Editing a nanobody against a DUF86 domain-containing protein

The target was a DUF86 domain-containing protein from Fastidiosibacteraceae: MIAERLQIFAKRMDKLNKHIKALDEYKALIDQMLKRQNIYNPQIFENLAVQDKAVLDAYLKRFSSVQDFLGAKIWSMMFGFVGIPAKAMTEVLYHAVKEGILDSLENWIEIREIRNELAHDYPDELEDALRDLQFCVDRYDALKAYYDNTLAFCAKHKVLK

The starting nanobody, numbered sequentially rather than by an antibody scheme, was: QVQLQESGGGLVQAGGSLRLSCAASGSIRGITLSTWYRQAPGKQREWVATMVRRGELFYASSVEGRFTLSRDNAKNTVYLQMNSLKPEDTAVYYCNLYDYGVNYWGQGTQVTVSS

The two are predicted to dock like this:
Amino acid sequence: MIAERLQIFAKRMDKLNKHIKALDEYKALIDQMLKRQNIYNPQIFENLAVQDKAVLDAYLKRFSSVQDFLGAKIWSMMFGFVGIPAKAMTEVLYHAVKEGILDSLENWIEIREIRNELAHDYPDELEDALRDLQFCVDRYDALKAYYDNTLAFCAKHKVLK
Amino acid sequence: QVQLQESGGGLVQAGGSLRLSCAASGSIRGITLSTWYRQAPGKQREWVATMVRRGELFYASSVEGRFTLSRDNAKNTVYLQMNSLKPEDTAVYYCNLYDYGVNYWGQGTQVTVSS
């Protein structure tokens, strides 16, 4: 039923919004840390308070959740409502680029690869881990843009209220 | 900076195979994305396949099952094995390496598939 599928989609968008709000809060805390010191310097990083390191971990978790939820739960379903058949990840990403939601397929895949390496295989050298941490923090604006463009697509095509 | 040279293109009959090589002037170890694109005359550049640093592979639906992307870090070379070629695969094929927002491009190699 289309009405039931729209309700499921609305719940997914609500959950995505909660992830975004948490991400925003952690990003603001990271920005405050960065005003005080260069947290990407290995010696400074190792001496960070436990609470500050916890914020960085929470940020990475929410960053990953937002990206995965957009790609795996939101865009495929969203495109279905407007008659765009996209089931494979690369098809979904292609359509997101064509609709102006995503800037490039390469940027999306790179972000996903680097955050996964940081979360799962943790680079052997601290300097490499901090480079990838900085990369993920710097890509906050990109992820927010993808979310905002998703909302704009939904409004344009009346997928949500 | 890394310079890329594609090779292995040419003329082949439909159903045939070609292997494209993309040789890099420097180390490709640690490169985040290795990608092939193609462009047919009068058309937009089309994404073909990407390999991420850890080896996960992504293919365009038009080539999945027929093309295989691989990498040899010791030779600093990326490969595209193209099997069961069709006339619609005719294009200039471009190698791209993408790393932390920086693109490296080859000049392309022509692939022509006759019917």

All structures and binding effects here are computed estimates that only experiments could confirm.

The first step, Tyr100His in the nanobody's CDR3, scored far below the starting design. Tyr100 had rested against the target's Ile114, Arg131 and Phe135, hydrogen bonding to Arg131 and Asp132 and, through its backbone, to Glu110. With histidine, the model found no reliable binding position. The smaller ring may have been unable to span that patch.

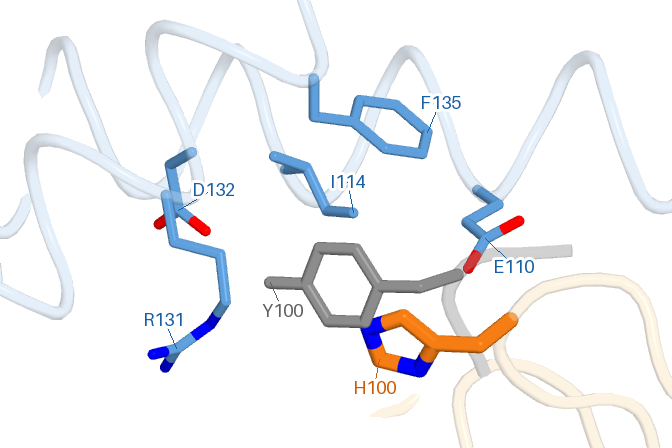
Tyr100His is shown with the old side chain in gray, the new one in orange, and target residues including Ile114, Arg131 and Phe135 in blue. Dashes in these pictures mark polar contacts in a single prediction; only those that persist from model to model count as bonds in the text.

Gly101Lys, next along CDR3, was a large predicted loss. The glycine had only grazed the target's Glu110, and although lysine might seem a natural partner for that acid, the variant could not be placed with confidence. Perhaps the loop needed glycine's small size or flexibility.

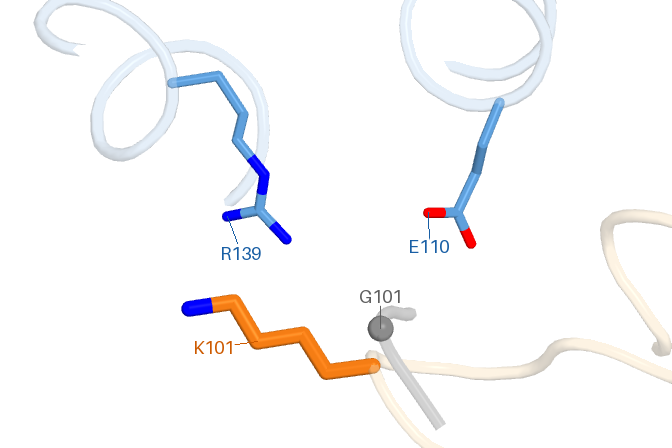
Gly101Lys is laid onto the earlier pose near target Glu110 and Arg139.

Val52Thr + Glu56Gln + Val102Glu scored above the start and became the running best. In CDR2, Thr52 kept valine's contact with the target's Glu113 and added a hydrogen bond to it, while Gln56 gave up a salt bridge to the target's Arg112. Position 102 in CDR3 made no lasting contact either way. Elsewhere, the binder's Thr32 gained a hydrogen bond to target Glu110, its Arg54 a salt bridge to target Glu113, and its Tyr98 a contact with target Asn107. Threonine, shaped like valine but carrying a hydroxyl, plausibly suited the acidic surface, though no edit could be credited alone.

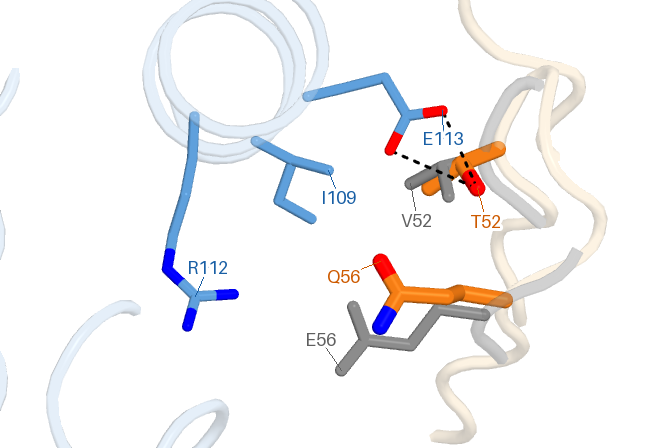
Val52Thr + Glu56Gln appear with target Ile109, Arg112 and Glu113.

Arg53Phe, in CDR2, was predicted to bind far worse than the running best. Arg53 had formed a salt bridge with the target's Glu117, despite lying near the target's positive Arg131. Phenylalanine left no dependable pose, suggesting that the bridge mattered more than the repulsion.

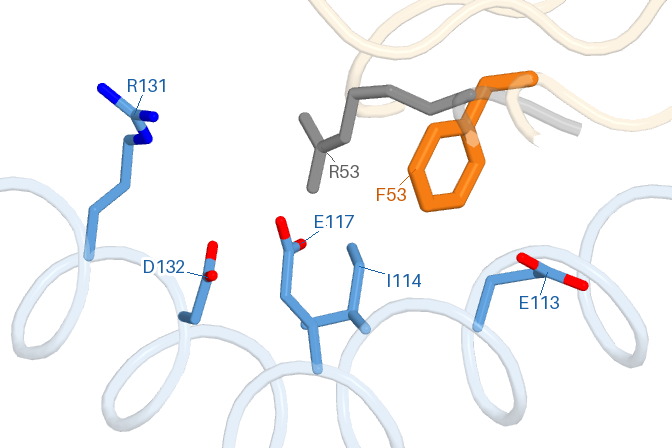
Arg53Phe is drawn with target residues including Glu117 and Arg131.

Tyr100Arg was far inferior by the score, and its placement was uncertain. Arginine could in principle pair with the target's Asp132, but it removed the ring that had lain against Ile114 and Phe135 and may have been repelled by neighboring Arg131.

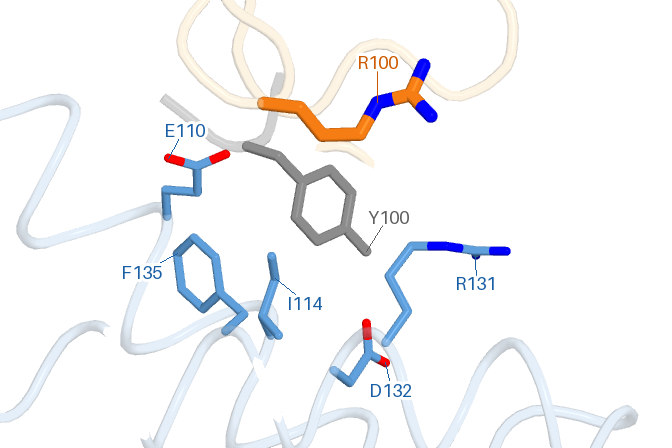
Tyr100Arg is shown among target Glu110, Ile114, Arg131, Asp132 and Phe135.

Leu33Phe, in CDR1, made the nanobody much less likely to bind, by the model. Leu33 had nestled against Glu106, Ile109 and Glu110 on a target helix, and no convincing complex emerged without it. Both side chains are hydrophobic, so the ring's bulk or shape was the likelier problem.

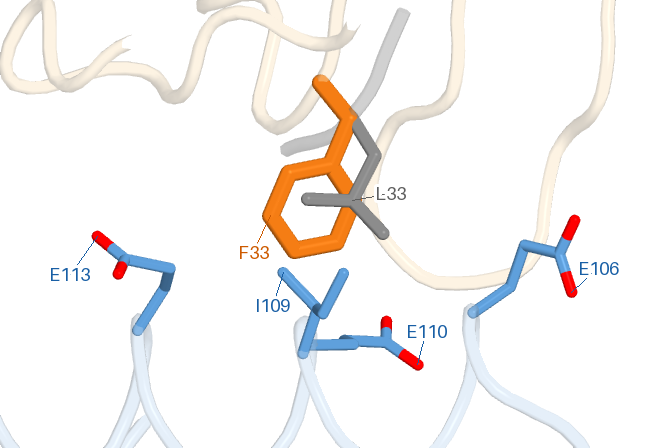
Leu33Phe appears beside target Glu106, Ile109, Glu110 and Glu113.

Tyr100Thr scored far below the running best, with no trustworthy pose. Threonine retains a hydroxyl, but was probably too short to reach the target's Arg131 and Asp132 or cover Phe135 as tyrosine had.

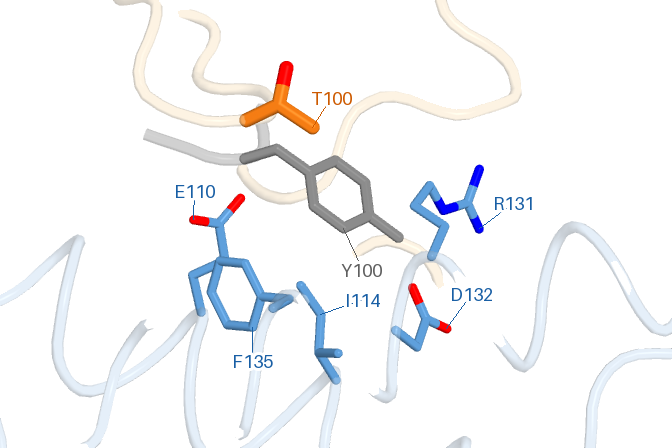
Tyr100Thr is overlaid on the earlier pose with target residues including Arg131, Asp132 and Phe135.

Phe58Val, in CDR2, was a predicted loss. Phe58 had covered the target's Met89, Thr90 and Ile109, whereas valine only brushed Thr90. The smaller side chain apparently left this largely nonpolar patch unfilled.

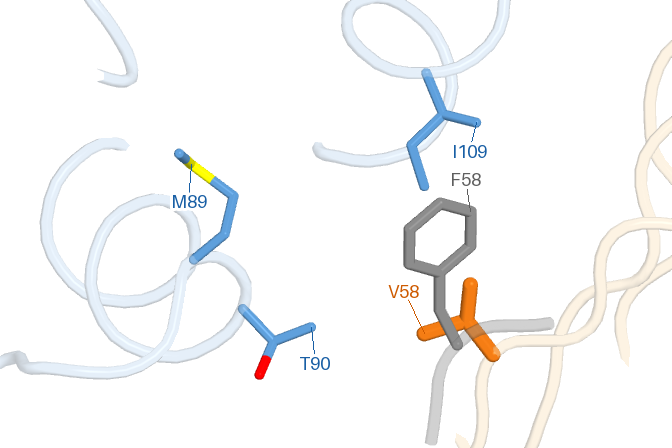
Phe58Val is shown with target Met89, Thr90 and Ile109.

Thr52Leu + Phe58Met + Tyr100Ser was predicted to bind much worse, and the model could not settle on a complex. The step removed the hydroxyl beside the target's Glu113 and both rings that had met its Met89 and Phe135 patches. Earlier results made the loss of Tyr100 a reasonable suspect, but the effects could not be separated.

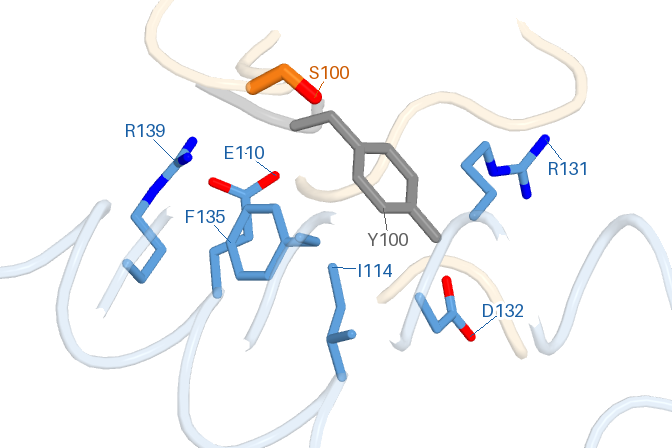
Tyr100Ser is drawn with target residues including Ile114, Asp132 and Phe135.

Ser34Met, in CDR1, was a predicted gain and was carried forward. Neither residue touched the target consistently. Elsewhere, the binder's Tyr100 gained packing against target Asp132, and the binder's Asp99 no longer sat near the like charge of target Glu110. Methionine may have adjusted the loops from within, but the contacts offered no direct explanation.

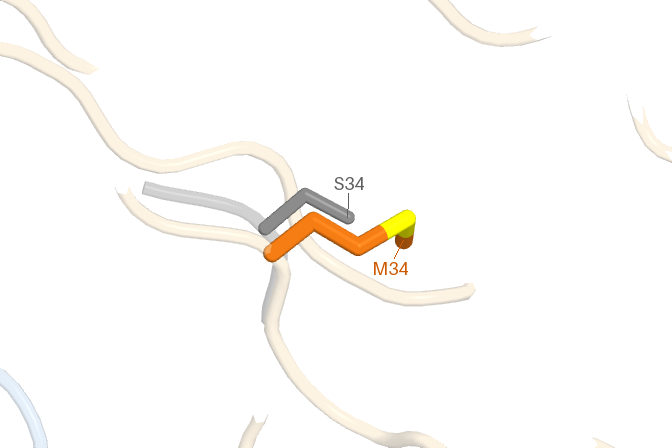
Ser34Met is shown with no target residue close enough to draw.

Arg53Asn scored far below the new running best. The salt bridge to the target's Glu117 disappeared, asparagine found no stable partner, and the nanobody took up a different pose. Both an aromatic and a polar replacement had now fared poorly, pointing to a need for arginine's charge or reach.

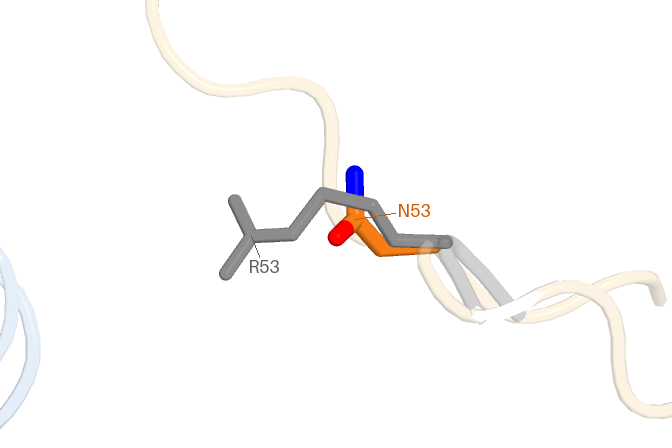
Arg53Asn is shown with the old binder laid onto the new pose and no target residue near enough to draw.

Arg54Tyr, also in CDR2, was a large predicted loss. Tyrosine preserved the backbone hydrogen bond to the target's Glu113 and the packing against Glu113 and Glu117, but lost the salt bridge to Asp121. Positive charge therefore seemed valuable beside this acidic stretch.

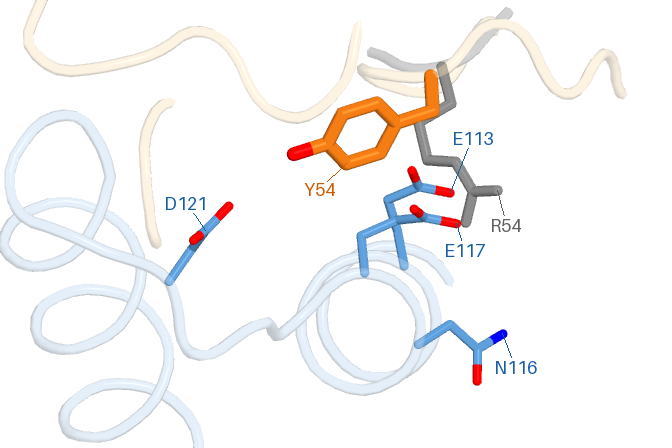
Arg54Tyr appears with target Glu113, Asn116, Glu117 and Asp121.

Thr50Tyr + Phe58Asn + Tyr100Phe was far inferior by the score and yielded no reliable structure of the complex. Thr50 in CDR2 had only skimmed the target's Glu106, and tyrosine may have crowded that spot. Asn58 replaced the ring over the target's Met89 and Ile109 with a small polar group, while Phe100 lacked a hydroxyl to offer the target's Arg131 and Asp132. Any of these could have contributed.

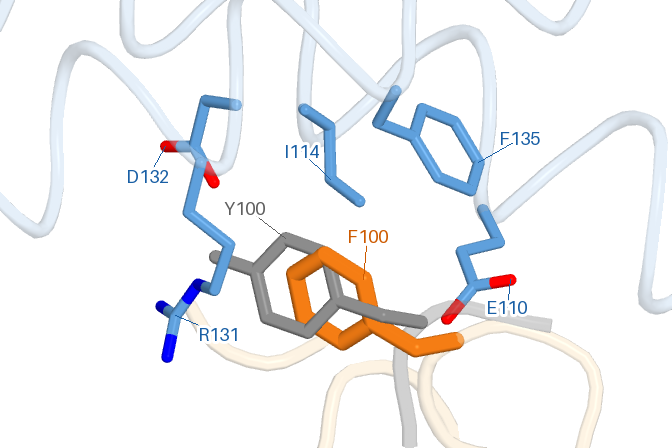
Tyr100Phe is shown with target residues including Arg131, Asp132 and Phe135.

Tyr98Arg, in CDR3, was predicted to bind better and joined the running best. Like the tyrosine, arginine lay against the target's Glu106 and Glu110, but it added a hydrogen bond to Asn107 and a salt bridge to Glu110. Its long chain seemed to preserve the packing while its charged tip complemented the acidic helix.

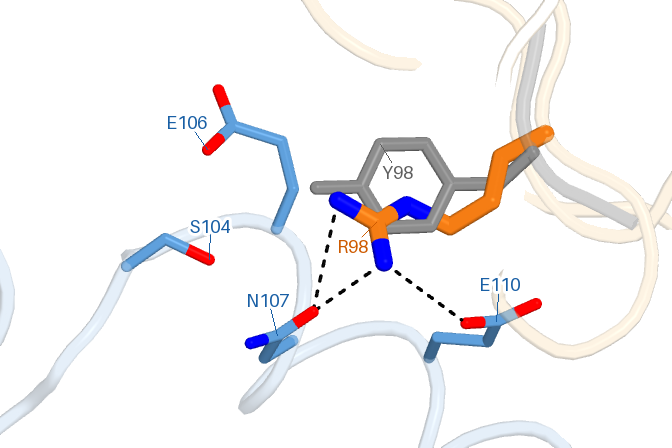
Tyr98Arg is drawn beside target Ser104, Glu106, Asn107 and Glu110.

Thr32Gln, in CDR1, scored below the running best. Glutamine still touched the target's Glu110 and Ile114 but lost threonine's hydrogen bond to Glu110. The hydrogen bonds from the binder's Thr52 and the backbone of its Arg54 to target Glu113 also vanished. The longer side chain may have nudged CDR2 aside, a cost apparently not repaid by separating binder Arg53 from target Arg131 or by new packing of binder Arg98 against target Asn107.

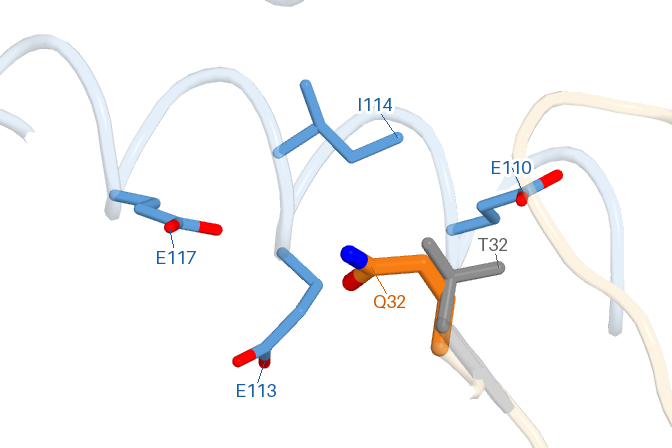
Thr32Gln appears with target Glu110, Glu113, Ile114 and Glu117.

Thr32Ser + Arg98Ser + Gly101Asn was much less likely to bind, by the model, and had no well-defined pose. All three original residues had engaged the target's Glu110: Thr32 by a hydrogen bond, Arg98 by a salt bridge and Gly101, by this stage, through its backbone. Disturbing that network was a plausible cause, though each edit's share was unknown.

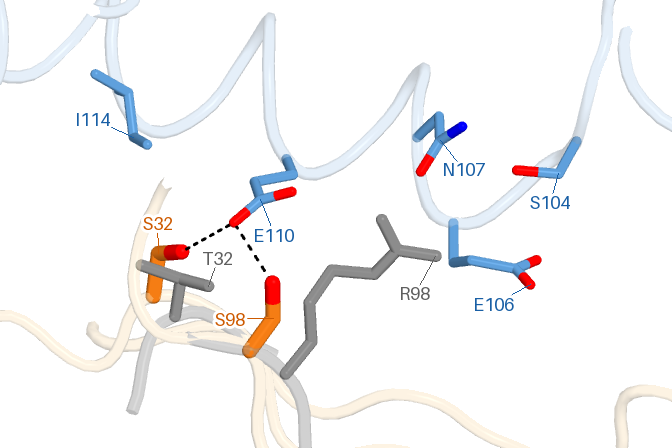
Thr32Ser + Arg98Ser are shown with target residues including Asn107, Glu110 and Ile114.

The best design overall carried Ser34Met + Val52Thr + Glu56Gln + Tyr98Arg + Val102Glu. It scored far above the start and had a confidently predicted interface. Its sequence was: QVQLQESGGGLVQAGGSLRLSCAASGSIRGITLMTWYRQAPGKQREWVATMTRRGQLFYASSVEGRFTLSRDNAKNTVYLQMNSLKPEDTAVYYCNLRDYGENYWGQGTQVTVSS

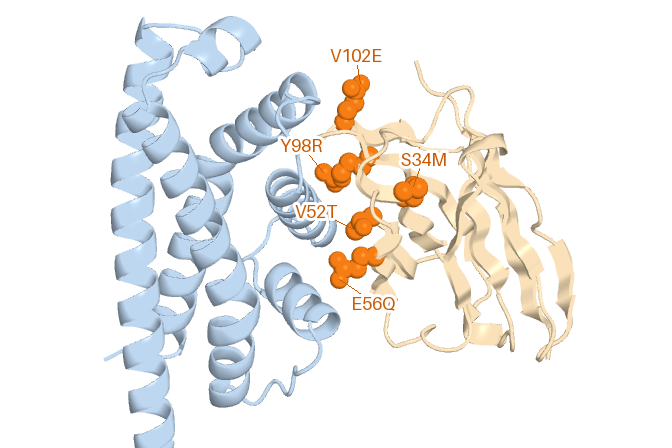
The final complex is shown with the target in pale blue, the binder in pale orange and the side chains that differ from the start as orange spheres.

The predictions favored a binder that met the target's acidic helix with positive charges and compact hydrogen bonding groups. The binder's Arg98 and Thr32 engaged target Glu110, its Thr52 engaged target Glu113, and its Arg53 paired with target Glu117. Arginine was also preferred to tyrosine at binder position 54, although its bridge to target Asp121 was absent from the final model.

Around those polar contacts, the predictions favored well-fitted larger side chains on the binder: Leu33 against the helix, Phe58 over the target's Met89 and Ile109, and Tyr100 combining a ring and a hydroxyl at the target's Arg131, Asp132 and Phe135. Framework residues Tyr37 and Trp47 also made contact but were never varied, and the binder's Met34 seemed to help indirectly. The changes to avoid, by the model, were removing the charge at binder positions 53 or 54, adding bulk at 32, 33 or 101, shrinking Phe58 and replacing Tyr100.